# Substitutions in an antibody Fv against a Streptomyces I36 protein

The target was a Streptomyces protein of peptidase inhibitor family I36. Its modelled binding site combined strands, neighbouring loops and the C-terminal tail, mixing charged side chains with nonpolar patches.

Target sequence: MNAKRILLAATALAAVTITTAPTAQATPAPQRTSAAEPAPTTAHATGILHLWEETGYQSWCADYDGHSSDWGDCRNKVSSLHNNGYPGNLDDVYVYWGRNHSGARRGIYNGVAISNLYDWRYENAGSGANERLDNNIASHRWVNLP

Starting Fv: VH: QVQLKQSDAELVKPGASVKISCKASGYTFTDGKMHWVKQKPEQGLDWIGYIIPLNGYAKYNEKFKDKVTLTADKSSSTASMHLNSLTSEDSAVYFCKRYDAYYFYWGQGTTLTVSS VL: DILMTQSHKFMSTSVGDRVSITCKASQDVDKELAWYQQKPGRSPKVLIYSASIRATGVPDRFTGSGSGTDFTLTISNVQSEDLTDYFCQQWENGPQTFGVGTKLELK

Co-folded model of the target and the binder:
Amino acid sequence: MNAKRILLAATALAAVTITTAPTAQATPAPQRTSAAEPAPTTAHATGILHLWEETGYQSWCADYDGHSSDWGDCRNKVSSLHNNGYPGNLDDVYVYWGRNHSGARRGIYNGVAISNLYDWRYENAGSGANERLDNNIASHRWVNLP
Amino acid sequence: QVQLKQSDAELVKPGASVKISCKASGYTFTDGKMHWVKQKPEQGLDWIGYIIPLNGYAKYNEKFKDKVTLTADKSSSTASMHLNSLTSEDSAVYFCKRYDAYYFYWGQGTTLTVSS
Amino acid sequence: DILMTQSHKFMSTSVGDRVSITCKASQDVDKELAWYQQKPGRSPKVLIYSASIRATGVPDRFTGSGSGTDFTLTISNVQSEDLTDYFCQQWENGPQTFGVGTKLELK
Repeated sequence: MNAKRILLAATALAAVTITTAPTAQATPAPQRTSAAEPAPTTAHATGILHLWEETGYQSWCADYDGHSSDWGDCRNKVSSLHNNGYPGNLDDVYVYWGRNHSGARRGIYNGVAISNLYDWRYENAGSGANERLDNNIASHRWVNLP
Repeated sequence: QVQLKQSDAELVKPGASVKISCKASGYTFTDGKMHWVKQKPEQGLDWIGYIIPLNGYAKYNEKFKDKVTLTADKSSSTASMHLNSLTSEDSAVYFCKRYDAYYFYWGQGTTLTVSS
Repeated sequence: DILMTQSHKFMSTSVGDRVSITCKASQDVDKELAWYQQKPGRSPKVLIYSASIRATGVPDRFTGSGSGTDFTLTISNVQSEDLTDYFCQQWENGPQTFGVGTKLELK
């Protein structure tokens, strides 16, 4: 099983004369709900990095099955997350302070669920070094942590 | 305090099998991965693979996939490495190790000597 | 597999000196690199991770620098306890791989 997702929905405009439909990224619509979602379970891998705007896995924001250079509407709003990637190659995650995998970063092992990102901090290098992760994440990539 | 306590040194004959264990304490054993590393005398280290104790998934370096089997027992917080069909090339110190984003933890090492 | 090369197997130095130990990756490993110290009969001890971050409890005379393919561990004001083995490790891609080490000896 491979937890890797590499899909970024992106479109470049070609120099060619036919450009018709806007590139539609299959972006999970952010869902804002006051109801608490059930706590995530690690007994059932989904291949997904799950993001919530509130602590305790509440107020779902987005699901990612690949890398993301920009969390978009979830940027700097996520307070809990779950690396529910499929075990295997590239099943761990670096989250980044800045877009495009820039600035300080923090590794999150496969299967790890974080109910309060305030308790976690970036590594001590780059823009955002040592800052808390809560409401402070802009991008991620799937990696192999050490 | 996080601690990785490995089983005692082993002296075995060629062709035998051996189990090296790594008992974890001071953290939730099912969080993250347990890695294994081989160090031969006068040589660098070779990464063997890892196990995810939560679900038992193991990933192996191709060099070791036919030599090694990794297991984890959640009830005892113990990861184990099984080596089969031992030869003198398997004589080494074997380490378990863990990274938790703040620290790199290594077991004390288990010396395996394969000798006729 | 990404080959990690330490060009000097041995380096001679004196107490109080500054020494730099190098590690070169055969492919770009970004910042996914650690430096270890290992004394005979002991487990490796991480000094530097993510190329430049000093691990907790490591004296500030140890510094790491570089990214991509060229990395350096610098030891300022070498102490007698520093006269031991040092090696690098990458985890960016493929199997994790290690340098074969550089032994720091008394001149």

All structures and binding outcomes described here came from computation, and none was measured. Numbering is sequential along each chain, and binder residues are marked VH or VL.

In the starting model, VH Lys33 formed salt bridges with target Asp91 and Asp92, while VL Glu32 paired with target Arg105 and Arg141. Side chains from both VH and VL gathered around the target's terminal Pro146.

## VH Y99R

The VH Y99R substitution produced a large predicted loss of affinity. In CDR-H3, VH Tyr99 had lain against target Tyr109 and Pro146 and made a backbone hydrogen bond to Tyr109. The candidate could not be placed reliably on the target, so its contacts were unknown, but a charge plausibly suited this nonpolar spot poorly. The starting design remained the current lead.

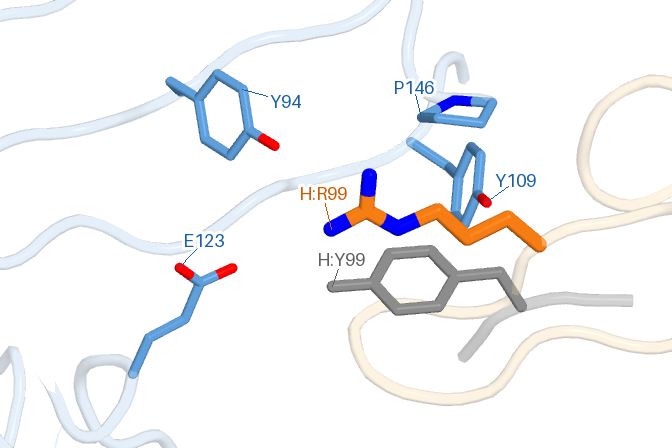
VH Y99R near target Tyr109 and Pro146, with the old side chain gray, the new one orange and target residues blue. Dashes in these pictures mark polar contacts in a single prediction; the text goes by what most predictions agree on, which may be fewer bonds.

## VH Y57I and VL K31E

Combining VH Y57I with VL K31E was predicted to weaken binding greatly. VH Tyr57 had covered target Pro87 and Gly88, and VL Lys31 had rested against target Arg105 despite their like charges. Reversing that charge might have been expected to help, but no dependable complex emerged, and neither substitution could be blamed separately.

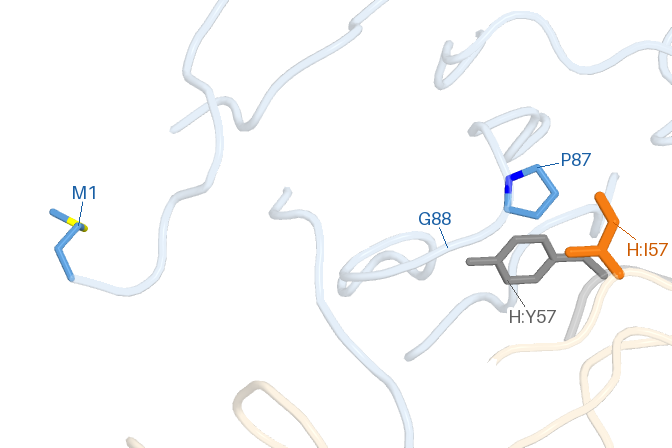
VH Y57I beside target Pro87 and Gly88.

## VL W91Y

With VL W91Y, predicted affinity decreased sharply. VL Trp91 in CDR-L3 had pressed against target Leu145 and Pro146. The new binding geometry was uncertain, though the smaller, more polar tyrosine may have covered this tail less well than the broad indole.

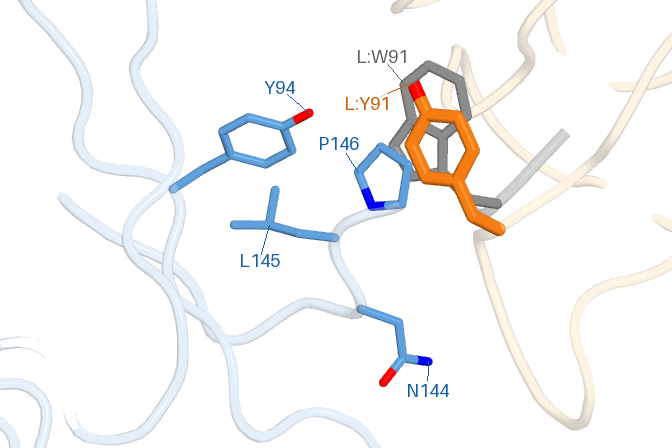
VL W91Y with target Asn144, Leu145 and Pro146.

## VH Y99F

VH Y99F left predicted affinity essentially unchanged. Phenylalanine preserved the backbone hydrogen bond to target Tyr109 and the packing against Tyr109 and Pro146, suggesting that the hydroxyl was dispensable here. The starting design was retained.

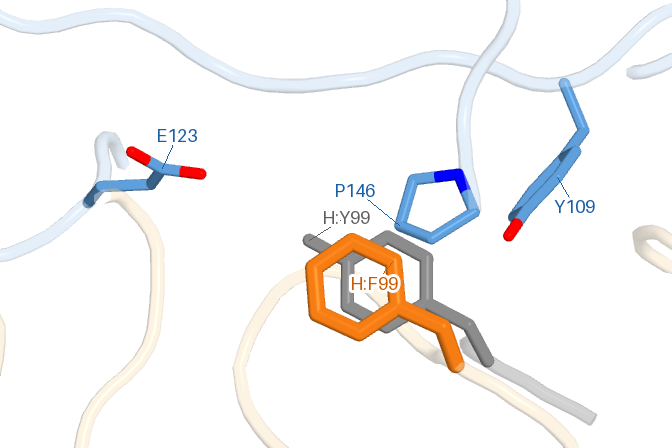
VH Y99F among target Tyr109, Glu123 and Pro146.

## VL Y49K and VL I53R

Together, VL Y49K and VL I53R gave a predicted loss. The framework residue VL Tyr49 had only grazed target Glu123, and lysine found no lasting contact. VL Ile53 had lain along target Glu123, Asn124 and Ala125, whereas arginine formed a salt bridge with Glu123 and still touched Ala125.

Elsewhere, VL Asp30 lost its salt bridge to target Arg141 and VH His35 left target Pro146. These losses may have outweighed both the new pairing and the separation of VL Lys31 from target Arg105.

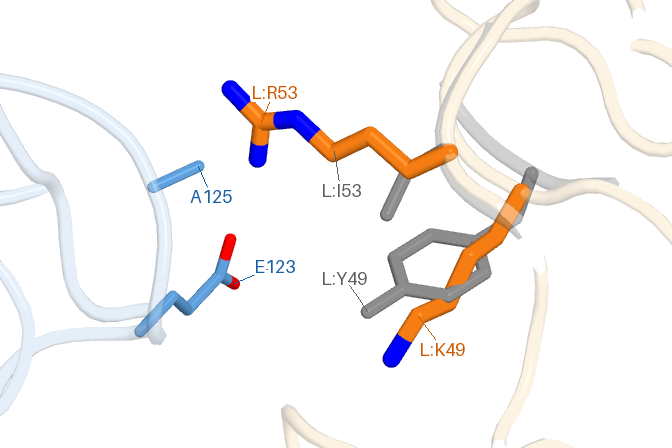
VL I53R and VL Y49K near target Glu123 and Ala125, with the old binder overlaid on the new pose.

## VL E92D

Predicted binding was about the same after VL E92D, which was not kept. Glutamate had skimmed target Arg141 and Asn144, and the shorter aspartate skimmed only Asn144. Although the binder shifted, little seemed to depend on the length of this acidic side chain.

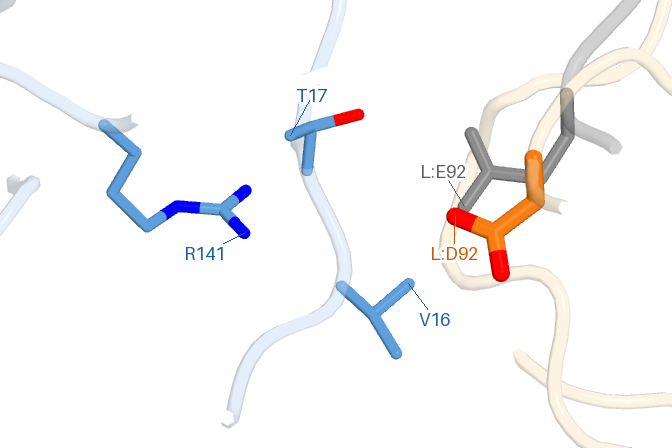
VL E92D with target Val16, Thr17 and Arg141.

## VH A101F

VH A101F increased predicted affinity, and this candidate became the current lead. Alanine had contacted only target Arg106, while phenylalanine also reached Gly107, Tyr109 and Leu145. The binder moved, giving up the packing of VH Tyr99 against target Tyr109 and of VL Gln96 against target Pro146. Either the wider coverage or the repositioning could have contributed to the gain.

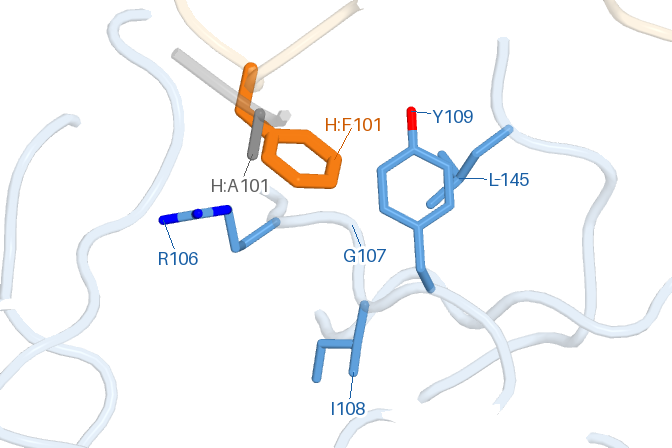
VH A101F alongside target Arg106, Gly107, Tyr109 and Leu145.

## VH F101G

VH F101G made no appreciable difference to predicted affinity. The ring's packing disappeared, but glycine formed a backbone hydrogen bond to target Arg106. VH Ile52 and VH Tyr99 gained packing with target Asn110 and Tyr109, respectively, and VH Tyr102 hydrogen-bonded to target Asn130, while VL Asp30 lost a salt bridge to target Arg105.

A more flexible loop may have compensated for the missing ring, so bulk alone did not explain this position. The current lead kept VH Phe101.

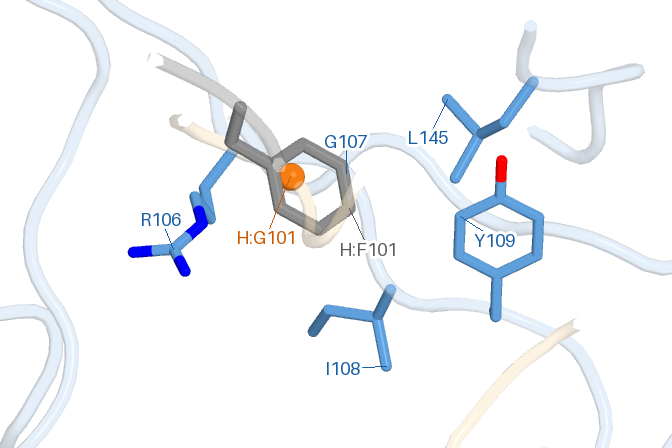
VH F101G near target Arg106, Gly107 and Tyr109.

## VH G32L and VH H35F

The candidate carrying VH G32L and VH H35F showed a predicted loss. Leucine settled against target Tyr109, which glycine had scarcely reached, and phenylalanine took over histidine's contact with target Pro146. As the binder shifted, VL Gln96 engaged the target's tail and VH Ile52 met target Asn110. However, the salt bridge from VL Asp30 to target Arg105 broke, as did the hydrogen bond from VL Glu32 to target Tyr94. The added packing perhaps failed to repay those polar losses.

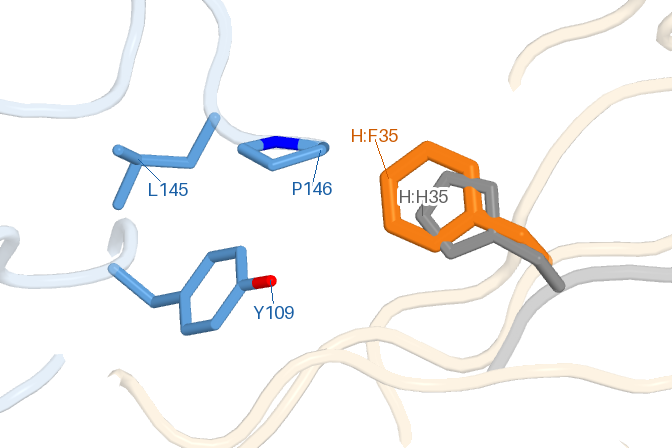
VH H35F with target Tyr109, Leu145 and Pro146.

## VH Y99V

VH Y99V was predicted to weaken binding and was set aside. Valine retained the backbone hydrogen bond to target Tyr109 and the contact with Pro146, but lacked the hydrogen bond that tyrosine made to target Glu123 in the current lead. The complex rearranged, moving VH Phe101 from target Gly107, Tyr109 and Leu145 toward Tyr122 and Glu123. The missing bond or this movement may have caused the decrease.

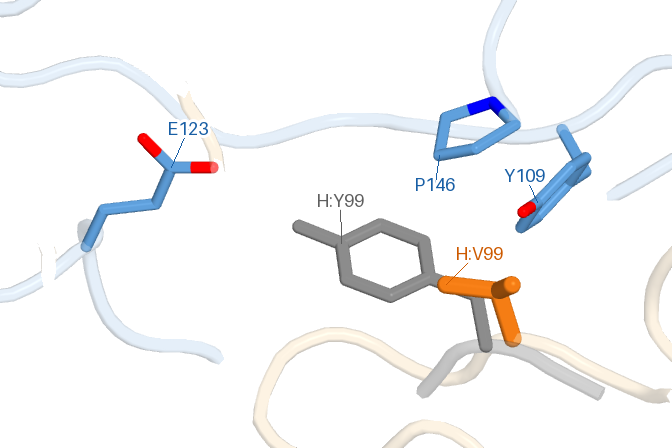
VH Y99V beside target Tyr109, Glu123 and Pro146.

## VL S50A

Predicted affinity decreased with VL S50A. In CDR-L2, serine had hydrogen-bonded to target Arg105 and Glu123, both of which alanine merely brushed. VL Asp30 also lost its salt bridge to target Arg105, although VH Ile52 gained contact with target Asn110. The serine hydroxyl probably helped secure this charged patch.

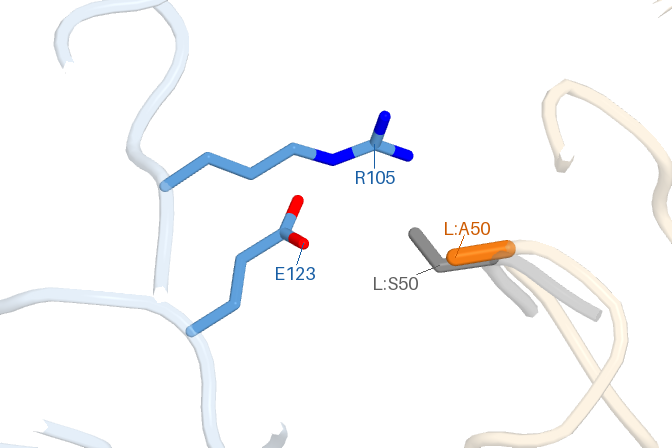
VL S50A next to target Arg105 and Glu123.

## VL G94L

VL G94L brought a predicted gain and joined VH A101F in the current lead. Glycine had made no persistent contact, whereas leucine reached from CDR-L3 to target Asn144. VH His35 also gained a hydrogen bond to the backbone of target Pro146, and VL Lys31 no longer sat close to the like charge of target Arg105. The benefit may therefore have been partly indirect.

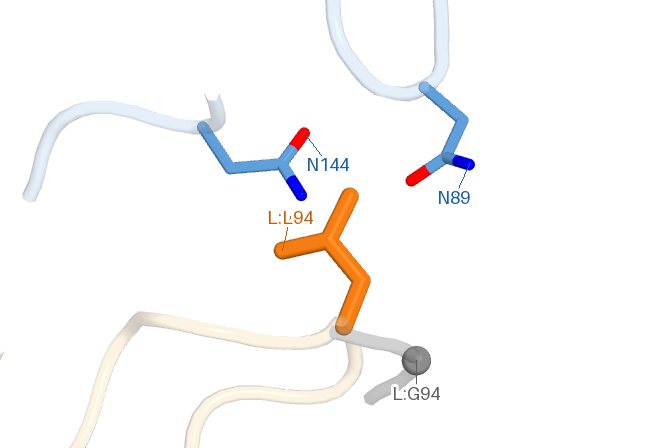
VL G94L near target Asn89 and Asn144.

## VL S50Q and VL N93D

Pairing VL S50Q with VL N93D left predicted binding roughly level, and neither was adopted. Glutamine gave up serine's hydrogen bonds and only glanced off target Tyr94 and Arg105. VL Asp93 lightly touched target Asn144, as asparagine had, and also Asn89. VL Glu32 lost its bonds to target Tyr94 and Arg141, and VL Ile53 left target Glu123. The contacts did not explain why these losses cost so little.

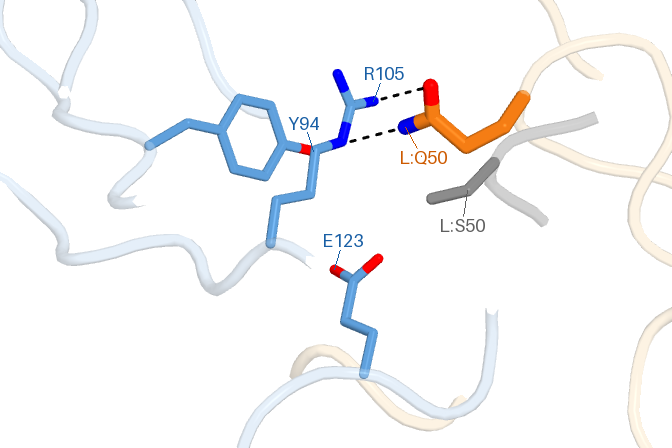
VL S50Q with target Tyr94, Arg105 and Glu123.

## VH Y99V and VH Y102E

VH Y99V together with VH Y102E was predicted to strengthen binding, and both entered the current lead. VH Tyr102 had made only marginal contact with target Arg106 and Arg121, while glutamate formed a salt bridge with Arg121. VH Val99 kept the backbone bond to target Tyr109 and the packing against Pro146, but shed tyrosine's packing against Tyr109 and Leu145. VH His35 also disengaged from target Pro146.

Because valine alone had given a predicted loss, the salt bridge was an attractive explanation. However, glutamate was never tested alone, and VL G94L had been added in between, so the credit belonged to the pair.

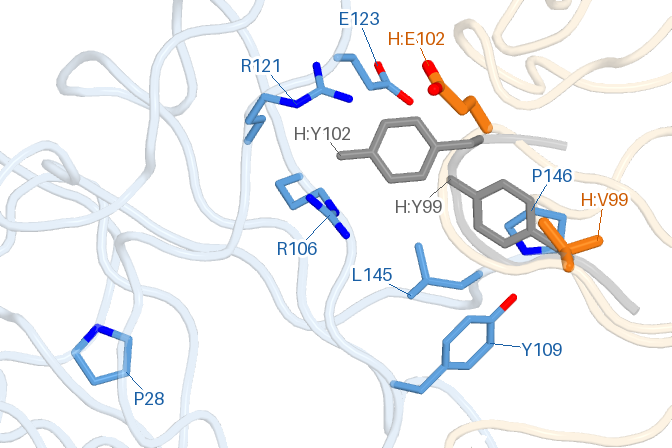
VH Y99V and VH Y102E among target Arg106, Tyr109, Arg121 and Pro146.

## VH F101D and VL L94A

A large predicted loss followed VH F101D with VL L94A. VH Phe101 had spanned target Arg106, Arg121, Tyr122 and Glu123. Aspartate stayed against Arg106 and formed a salt bridge there, but brought negative charge close to Glu123. VL Leu94 had by then only grazed target Asn89 and Asn144, and alanine made no stable contact. VH Phe104 left target Pro146 as VH His35 returned to it. Repulsion and reduced packing were plausible causes, though the substitutions were not separated.

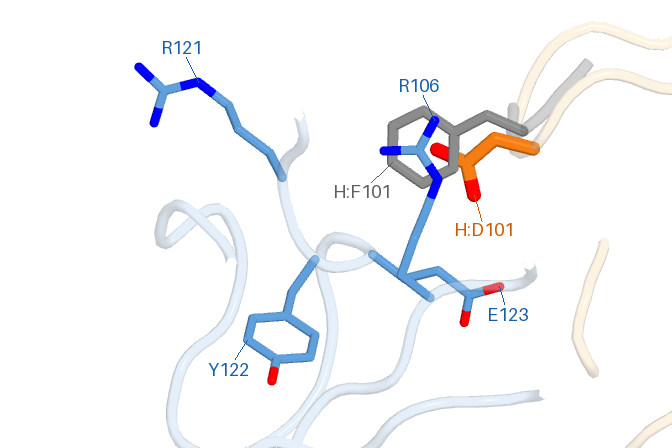
VH F101D with target Arg106, Arg121, Tyr122 and Glu123.

## The final design

The best design carried VH Y99V, VH A101F, VH Y102E and VL G94L. It showed a large predicted gain over the start, and its interface was modelled with confidence.

Final Fv: VH: QVQLKQSDAELVKPGASVKISCKASGYTFTDGKMHWVKQKPEQGLDWIGYIIPLNGYAKYNEKFKDKVTLTADKSSSTASMHLNSLTSEDSAVYFCKRVDFEYFYWGQGTTLTVSS VL: DILMTQSHKFMSTSVGDRVSITCKASQDVDKELAWYQQKPGRSPKVLIYSASIRATGVPDRFTGSGSGTDFTLTISNVQSEDLTDYFCQQWENLPQTFGVGTKLELK

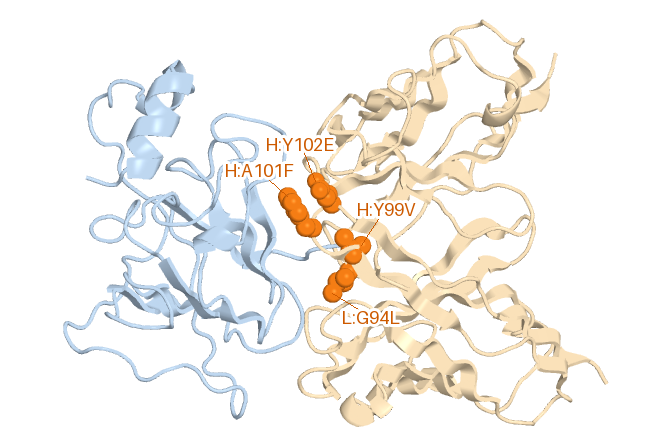
The whole final complex, with the target pale blue, the binder pale orange and side chains that differ from the start as orange spheres.

## What this target wanted from a binder

The predictions favored nonpolar cover for the target's tail, supplied by VL Trp91, VH Phe104 and an uncharged residue at VH 99. Tyrosine and phenylalanine were comparable at VH 99, while valine was favored only in a design that also carried VH Glu102 opposite target Arg121. Phenylalanine was preferred to alanine at VH 101, although glycine did about as well, and leucine was preferred to glycine at VL 94.

Around this core, the favored design matched polar partners: VH Lys33 with target Asp91 and Asp92, VL Glu32 with target Tyr94 and Arg105, and VL Ser50 with target Arg105 and Glu123.

The predictions argued against arginine at VH 99, tyrosine at VL 91 and alanine at VL 50. They also disfavored, as pairs, VH Y57I with VL K31E, VH G32L with VH H35F, VL Y49K with VL I53R, and VH F101D with VL L94A. The last two pairs each added a salt bridge yet lowered predicted affinity, so a new charge was best judged alongside its neighbours and the contacts it displaced.